Biochemist: A binder at this site has to cover exposed rings and hydrophobic side chains while accommodating the acids and bases scattered among them. The surface belongs to a cupin domain-containing protein from the TACK group of archaea, and the design is a helical minibinder.

Target: MWKIIRSRESNFESYGKGVAEIKRLMRQSSSEGRFEGLGLLKVPSNGIFPKHIHPEREEIYYVLSGSGILMIEDSEVNVSEGDAVYISGNVQHGLKNPSIKDLLVLYATAFK

Starting binder: MYEGMTSKELVYEIQKLIDRALRDLRKLTPEELAAINEMRDILAAQAKGKAKGMSPAEIRAYINYLDDDLEYPQQ

Folding the sequences together gives this model.
Amino acid sequence: MWKIIRSRESNFESYGKGVAEIKRLMRQSSSEGRFEGLGLLKVPSNGIFPKHIHPEREEIYYVLSGSGILMIEDSEVNVSEGDAVYISGNVQHGLKNPSIKDLLVLYATAFK
Amino acid sequence: MYEGMTSKELVYEIQKLIDRALRDLRKLTPEELAAINEMRDILAAQAKGKAKGMSPAEIRAYINYLDDDLEYPQQ
């Protein structure tokens, strides 16, 4: 089975009580395949997507636009447009955007 | 039950329950919600005191994130 998901046919929605915006493009159960979800995450200027963990999933970020700070365990690392990040299920992670431009990230999650 | 746990350990246990529900695209059970709410309350108390691992601001941001995640569509 295959499908095309048209991002322009979806809207960003408030996420985390307004700390970010999200556009969920795809979600499925583990009985349907290994990929759990795909979408876009937008962290506004001075926004914080808090540290969290996905114990039973892996995640990839790809920075589509802007720049920010990846919080990864007890470290902070600058990320910018074109960077890709792999995050295993045992790694605490978050994003913060101290800049004036929105940080836009493609995320993909997979079941372990 | 969770009173001896750090903020990072509490976040891990909360997210573990959420991930289990996500595997089947199912709602959290009443038991899972009760456990998450208990852990959330302990996190909130840690944000008022001296927390290890996460700052008070980080804990408050996580609680706001968590509250939205728990309110996702029931459909």

Structural biologist: The structures are computed, and every verdict on binding is a prediction from a modelled interface, not a measurement.

Biochemist: Each step mutates the binder in the best design so far. What does Asn64→His/Asp68→Gln do?

Structural biologist: It is predicted to bind worse. In the starting design, these helix 3 residues meet a target loop: Asn64 lies against Lys17, and Asp68 hydrogen-bonds to the Gly16 backbone. Larger side chains may fit poorly there, but the variant has no reliable pose to check.

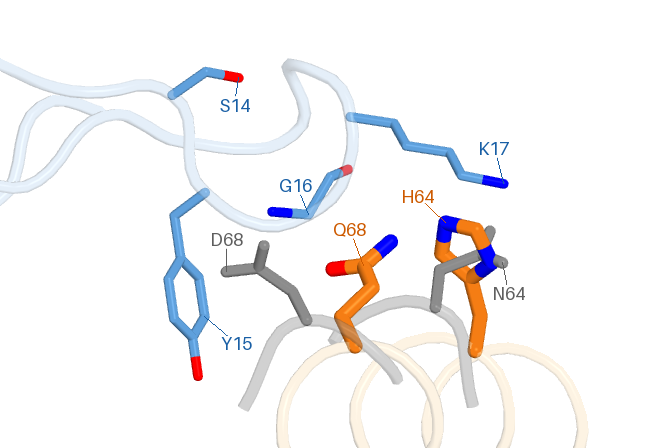
Asn64→His/Asp68→Gln near target Tyr15, Gly16 and Lys17, with old side chains gray, new ones orange and target residues blue, as in all close-ups. Each close-up shows one of several predicted models, with close polar atoms joined by dashes; a bond that most other predictions lack is treated as absent in the text.

Biochemist: And Tyr12→Leu/Arg23→Trp?

Structural biologist: A predicted loss. On helix 1, Tyr12 covers target Ile53 and Pro55, while Arg23 touches target Ser30 and Phe111. The variant cannot be placed with confidence, so either mutation could be responsible.

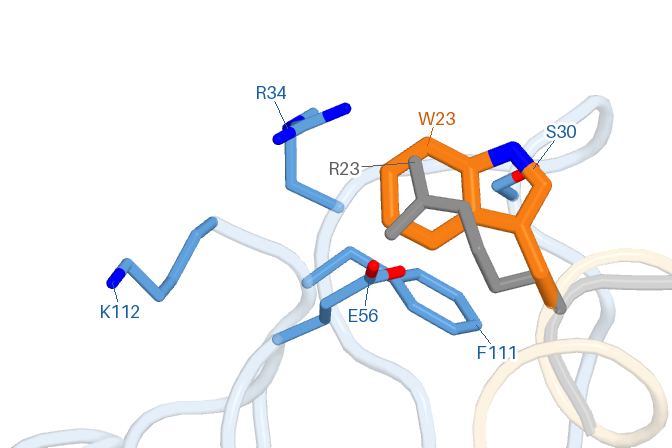
Arg23→Trp near target Ser30, Glu56 and Phe111.

Biochemist: What about Tyr12→Phe/Leu22→Gly?

Structural biologist: It is inferior by the score, again with an uncertain pose. Phenylalanine keeps the ring but drops the hydroxyl. Leu22 only grazes the target, though glycine could loosen helix 1.

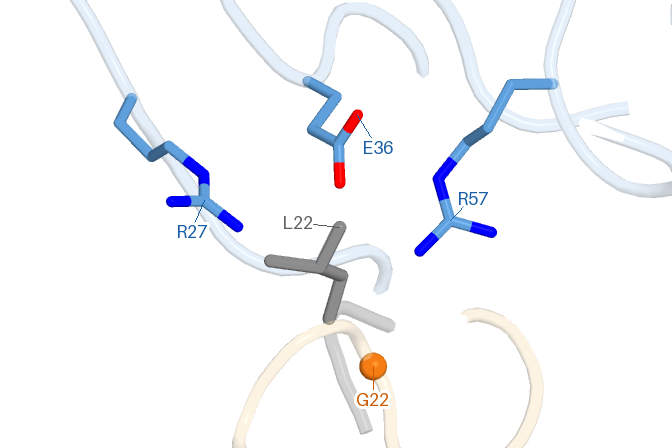
Leu22→Gly near target Arg27, Glu36 and Arg57.

Biochemist: Tyr12→Glu/Glu71→Leu?

Structural biologist: The modelled interaction gets weaker, and the starting design stays. Glu71, on helix 3, has no steady target partner. A carboxylate at 12 seems a poor match for target Ile53 and Pro55, but no dependable pose confirms that.

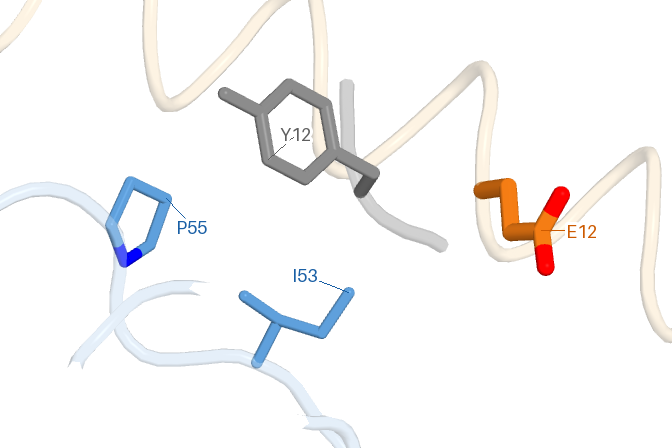
Tyr12→Glu beside target Ile53 and Pro55.

Biochemist: How does Gln15→Lys/Pro73→Ile fare?

Structural biologist: It gives a large predicted gain and becomes the best design so far. The contacts don't readily explain it. On helix 1, Lys15 only brushes target Ile53 and Pro55, where glutamine packs, and position 73 has no lasting contact either way. Binder Lys8 and Lys16 do pick up target Gln92 and Pro55, respectively. Replacing proline might also help the end of helix 3, but neither mutation is isolated.

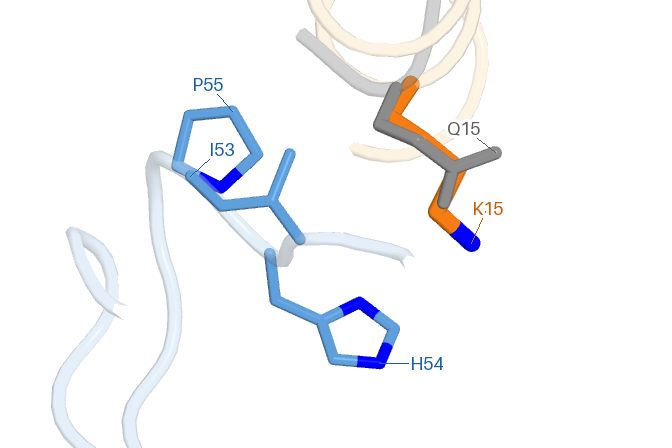
Gln15→Lys beside target Ile53, His54 and Pro55.

Biochemist: What follows from Leu25→Gly?

Structural biologist: The modelled interaction gets stronger, so glycine is carried forward. This loop position gives up packing against target Arg27, Gln28 and Ser29, keeping just a light touch on Ser29. Meanwhile, binder Lys15 settles against target His52 and Ile53, and binder Asp19 regains a hydrogen bond to the target's Glu56 backbone. A smaller, more flexible residue may let helix 1 seat better.

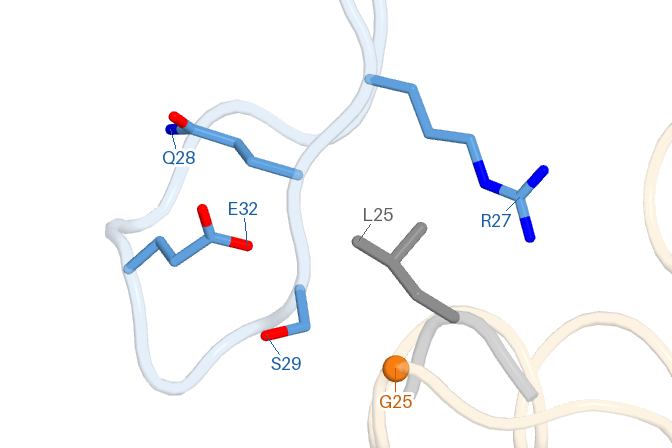
Leu25→Gly near target Arg27, Gln28 and Ser29.

Biochemist: And Tyr12→Met/Asp69→Asn?

Structural biologist: That is predicted to bind far worse. It alters both interface helices: the ring over target Ile53 and Pro55, and the helix 3 acid that hydrogen-bonds to target Tyr15. The new pose is too uncertain to interpret.

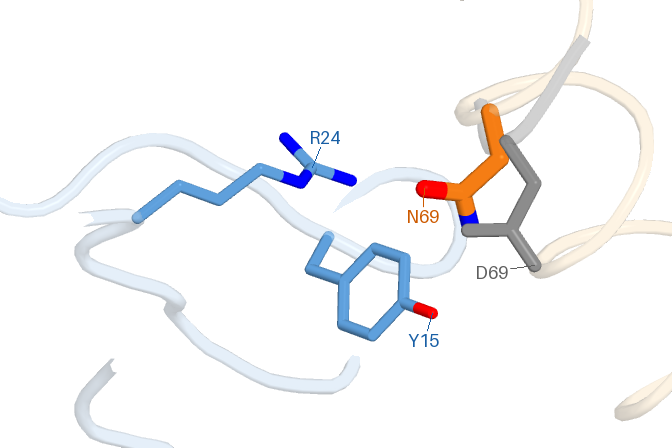
Asp69→Asn near target Tyr15 and Arg24, with the variant laid onto the earlier design's pose.

Biochemist: What about Tyr12→Met alone?

Structural biologist: It is expected to hurt, though less than the pair, and tyrosine stays. Methionine still reaches target Ile53 and Pro55. Perhaps a flat ring covers them better here, but the contact partners are unchanged.

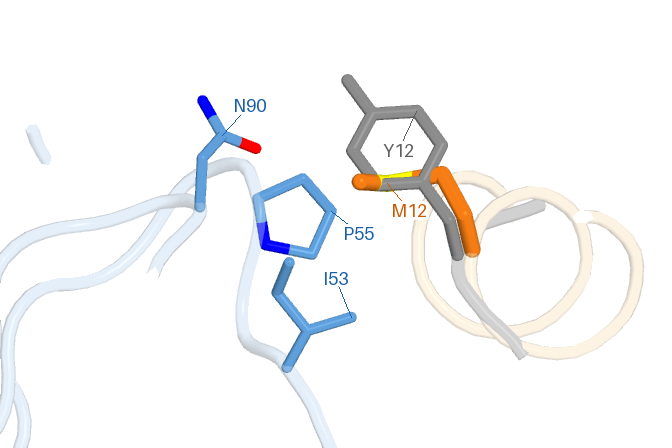
Tyr12→Met near target Ile53, Pro55 and Asn90.

Biochemist: Lys15→Glu/Asn64→Asp?

Structural biologist: This is superior by the score, and both mutations are kept. Glu15 holds on to target Ile53 and Pro55 but leaves His52, which binder Tyr62 now touches. Asp64 lies against target Gly16 and Lys17, as asparagine does. Its charge may suit that lysine, though no salt bridge appears and the credit could belong to either change.

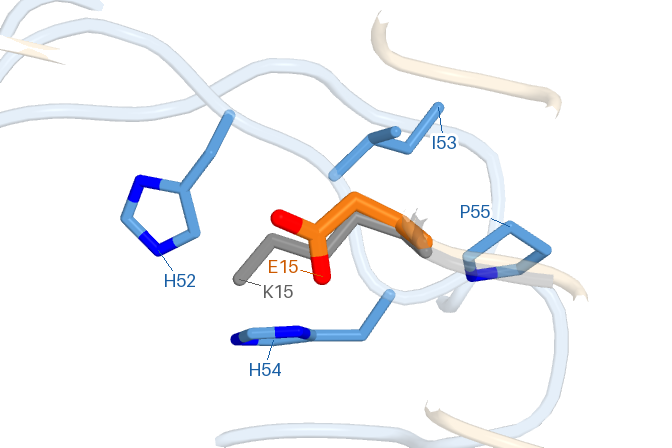
Lys15→Glu beside target His52, Ile53 and Pro55.

Biochemist: What happens with Gln46→His/Asp68→Ser?

Structural biologist: A predicted loss, so neither is kept. Position 46, on helix 2, makes no consistent target contact with either residue. Ser68 retains contact with target Tyr15 and the Gly16 backbone, but loses aspartate's salt bridge and backbone hydrogen bond to Lys17. That may be the cost in this setting.

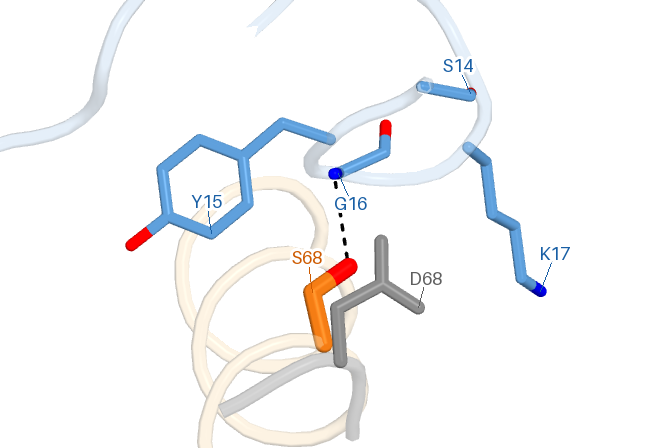
Asp68→Ser beside target Tyr15, Gly16 and Lys17.

Biochemist: And Asp69→Asn by itself?

Structural biologist: The modelled interaction gets weaker, and the mutation is set aside. The amide still bonds to target Tyr15, but the salt bridge to target Arg24 becomes a hydrogen bond. Binder Tyr65 also shifts from target Gly16 and Ala20 toward His52. Losing the charge pair plausibly matters while the neighbouring binder residues stay as they are.

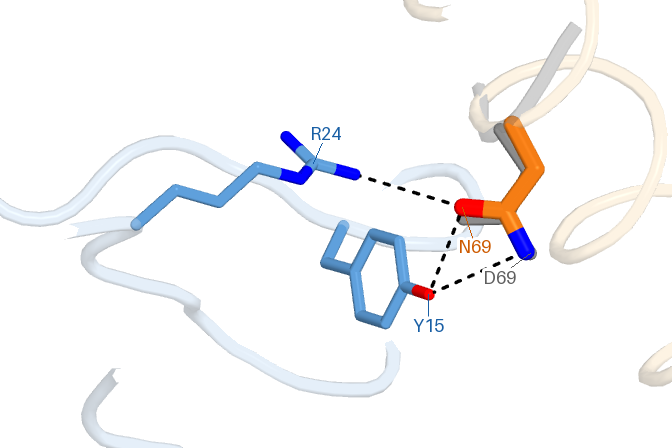
Asp69→Asn beside target Tyr15 and Arg24.

Biochemist: How about Arg23→Leu/Asp24→Ile?

Structural biologist: A large predicted loss. Arg23 now forms a salt bridge with target Glu56 and hydrogen-bonds to the backbones of Glu56 and Lys112. Leucine keeps the backbone bonding to target Ser30 and the packing on Phe111, but cannot replace the guanidinium group. Binder Arg20 loses its bridge to Glu56 too. Position 24 merely skims target Ser29 either way, so the arginine is the likelier cause.

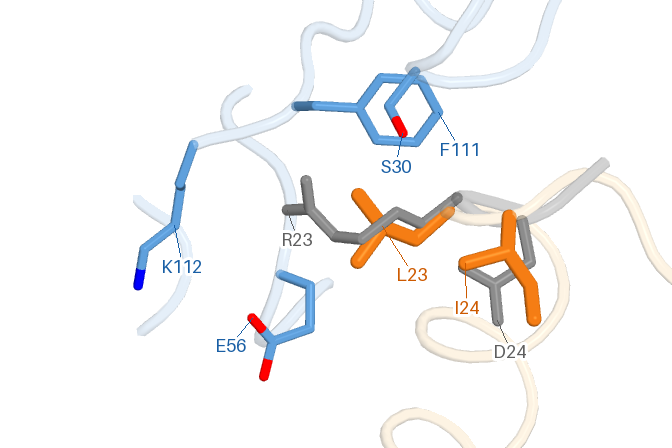
Arg23→Leu/Asp24→Ile near target Ser30, Glu56, Phe111 and Lys112.

Biochemist: Met1→Gly/Tyr12→Met?

Structural biologist: The score is essentially unchanged, and the best design so far stands. Position 1 has no steady contact, Met12 covers target Ile53 and Pro55, and binder Lys16 and Asp19 join in on Pro55. Methionine's earlier cost evidently depends on the rest of the sequence.

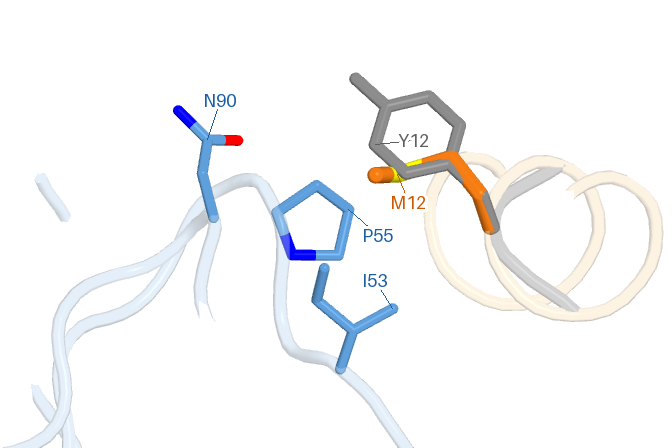
Tyr12→Met near target Ile53, Pro55 and Asn90.

Biochemist: What does Glu15→Tyr/Asp19→His do?

Structural biologist: It is expected to hurt badly. The new tyrosine meets target His54 instead of Ile53 and Pro55. His19 hydrogen-bonds to His54, but aspartate's salt bridge to target Arg57 and its bond to the Glu56 backbone are gone. Binder Arg20 and Arg23 also lose links to Glu56, suggesting that the two rings disrupt a shared polar network.

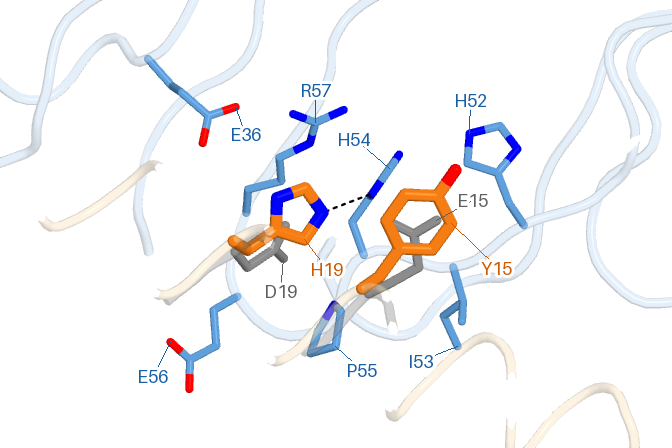
Glu15→Tyr/Asp19→His near target Ile53, His54, Pro55, Glu56 and Arg57.

Biochemist: And Glu15→Gln/Tyr72→Arg?

Structural biologist: It is far inferior by the score. Gln15 keeps glutamate's partners, which points suspicion at helix 3. There Tyr72 rests against target Arg24 and Arg27, with a backbone hydrogen bond to the latter. Arg72 reaches the target's Ser14 backbone, but abandons Arg27 and puts positive charge beside Arg24, where repulsion is likely.

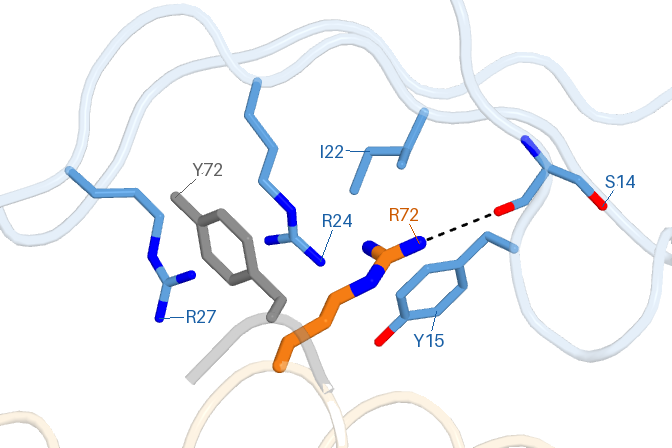
Tyr72→Arg near target Ser14, Arg24 and Arg27.

Biochemist: What about Glu15→Asn?

Structural biologist: The predicted binding is about level, so glutamate stays. The shorter amide leaves target Ile53 but keeps Pro55, which binder Lys16 now touches as well. Position 15 apparently needs no negative charge.

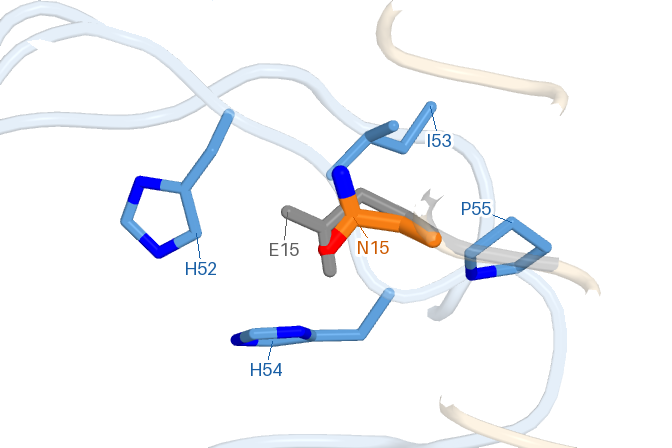
Glu15→Asn near target His52, Ile53 and Pro55.

Biochemist: Asp64→Asn/Tyr72→Asn?

Structural biologist: The modelled interaction gets much weaker. Asn64 keeps the contacts with target Gly16 and Lys17, although without the charge. Asn72 hydrogen-bonds to target Arg27 but loses the ring's packing against both arginines. Both replacements of Tyr72 accompany large predicted losses, suggesting that the ring matters, though neither comes alone.

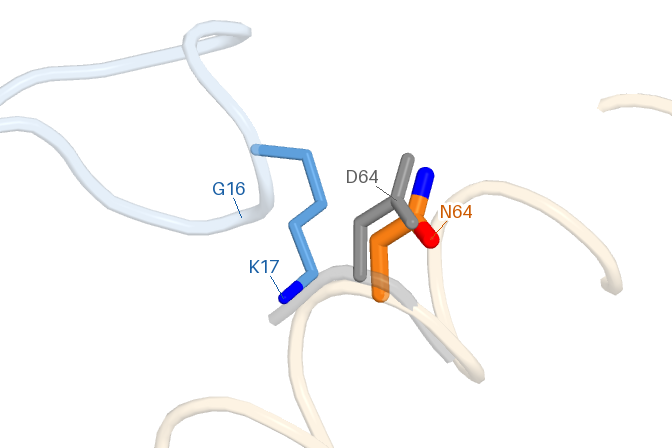
Asp64→Asn beside target Gly16 and Lys17.

Biochemist: And Asp68→Ser/Asp69→Asn?

Structural biologist: It is predicted to bind better, and both mutations are kept, even though each appears in earlier losses. Ser68 just rests against target Tyr15, and Asn69 hydrogen-bonds to Tyr15 and Arg24, so the salt bridges to target Lys17 and Arg24 are gone. Binder Tyr62 gains target Pro50, and binder Tyr65 gains His52. Removing both acids may let helix 3 settle toward those rings, but the contacts don't fully explain the reversal.

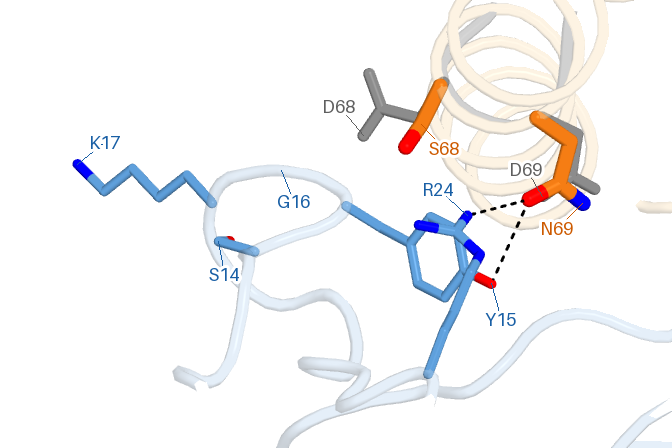
Asp68→Ser/Asp69→Asn near target Tyr15, Lys17 and Arg24.

Biochemist: Which design comes out best overall?

Structural biologist: That one. It has a confidently modelled interface and is predicted to bind far better than the start. It carries Gln15→Glu/Leu25→Gly/Asn64→Asp/Asp68→Ser/Asp69→Asn/Pro73→Ile.

Final binder: MYEGMTSKELVYEIEKLIDRALRDGRKLTPEELAAINEMRDILAAQAKGKAKGMSPAEIRAYIDYLDSNLEYIQQ

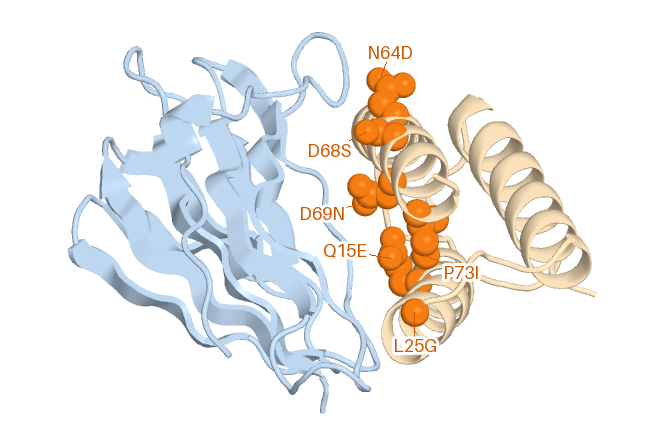
The final complex, with the target pale blue, the binder pale orange and side chains that differ from the start as orange spheres.

Biochemist: So what does this target want from a binder?

Structural biologist: On helix 1, the predictions favor an acid at 19 for target Arg57, and arginines at 20 and 23 for target Glu56. Tyr12 covers target Ile53 and Pro55, with methionine tolerated in one setting. Beside it, position 15 accepts glutamate or asparagine, and in the following loop glycine at 25 is preferred to leucine.

On helix 3, the models place Tyr62 and Tyr65 over target Pro50 and His52, with Tyr65 also covering target Tyr15 and Phe49, though neither tyrosine is varied. They favor an aromatic ring at 72 against target Arg24 and Arg27, and serine and asparagine at 68 and 69 as a pair. Asp64 and Ile73 arrive in predicted gains, but their own contributions are unresolved.

The predictions argue against stripping the charges from 19 or 23, putting a positive or small residue at 72, and neutralizing only one of the acids at 68 and 69.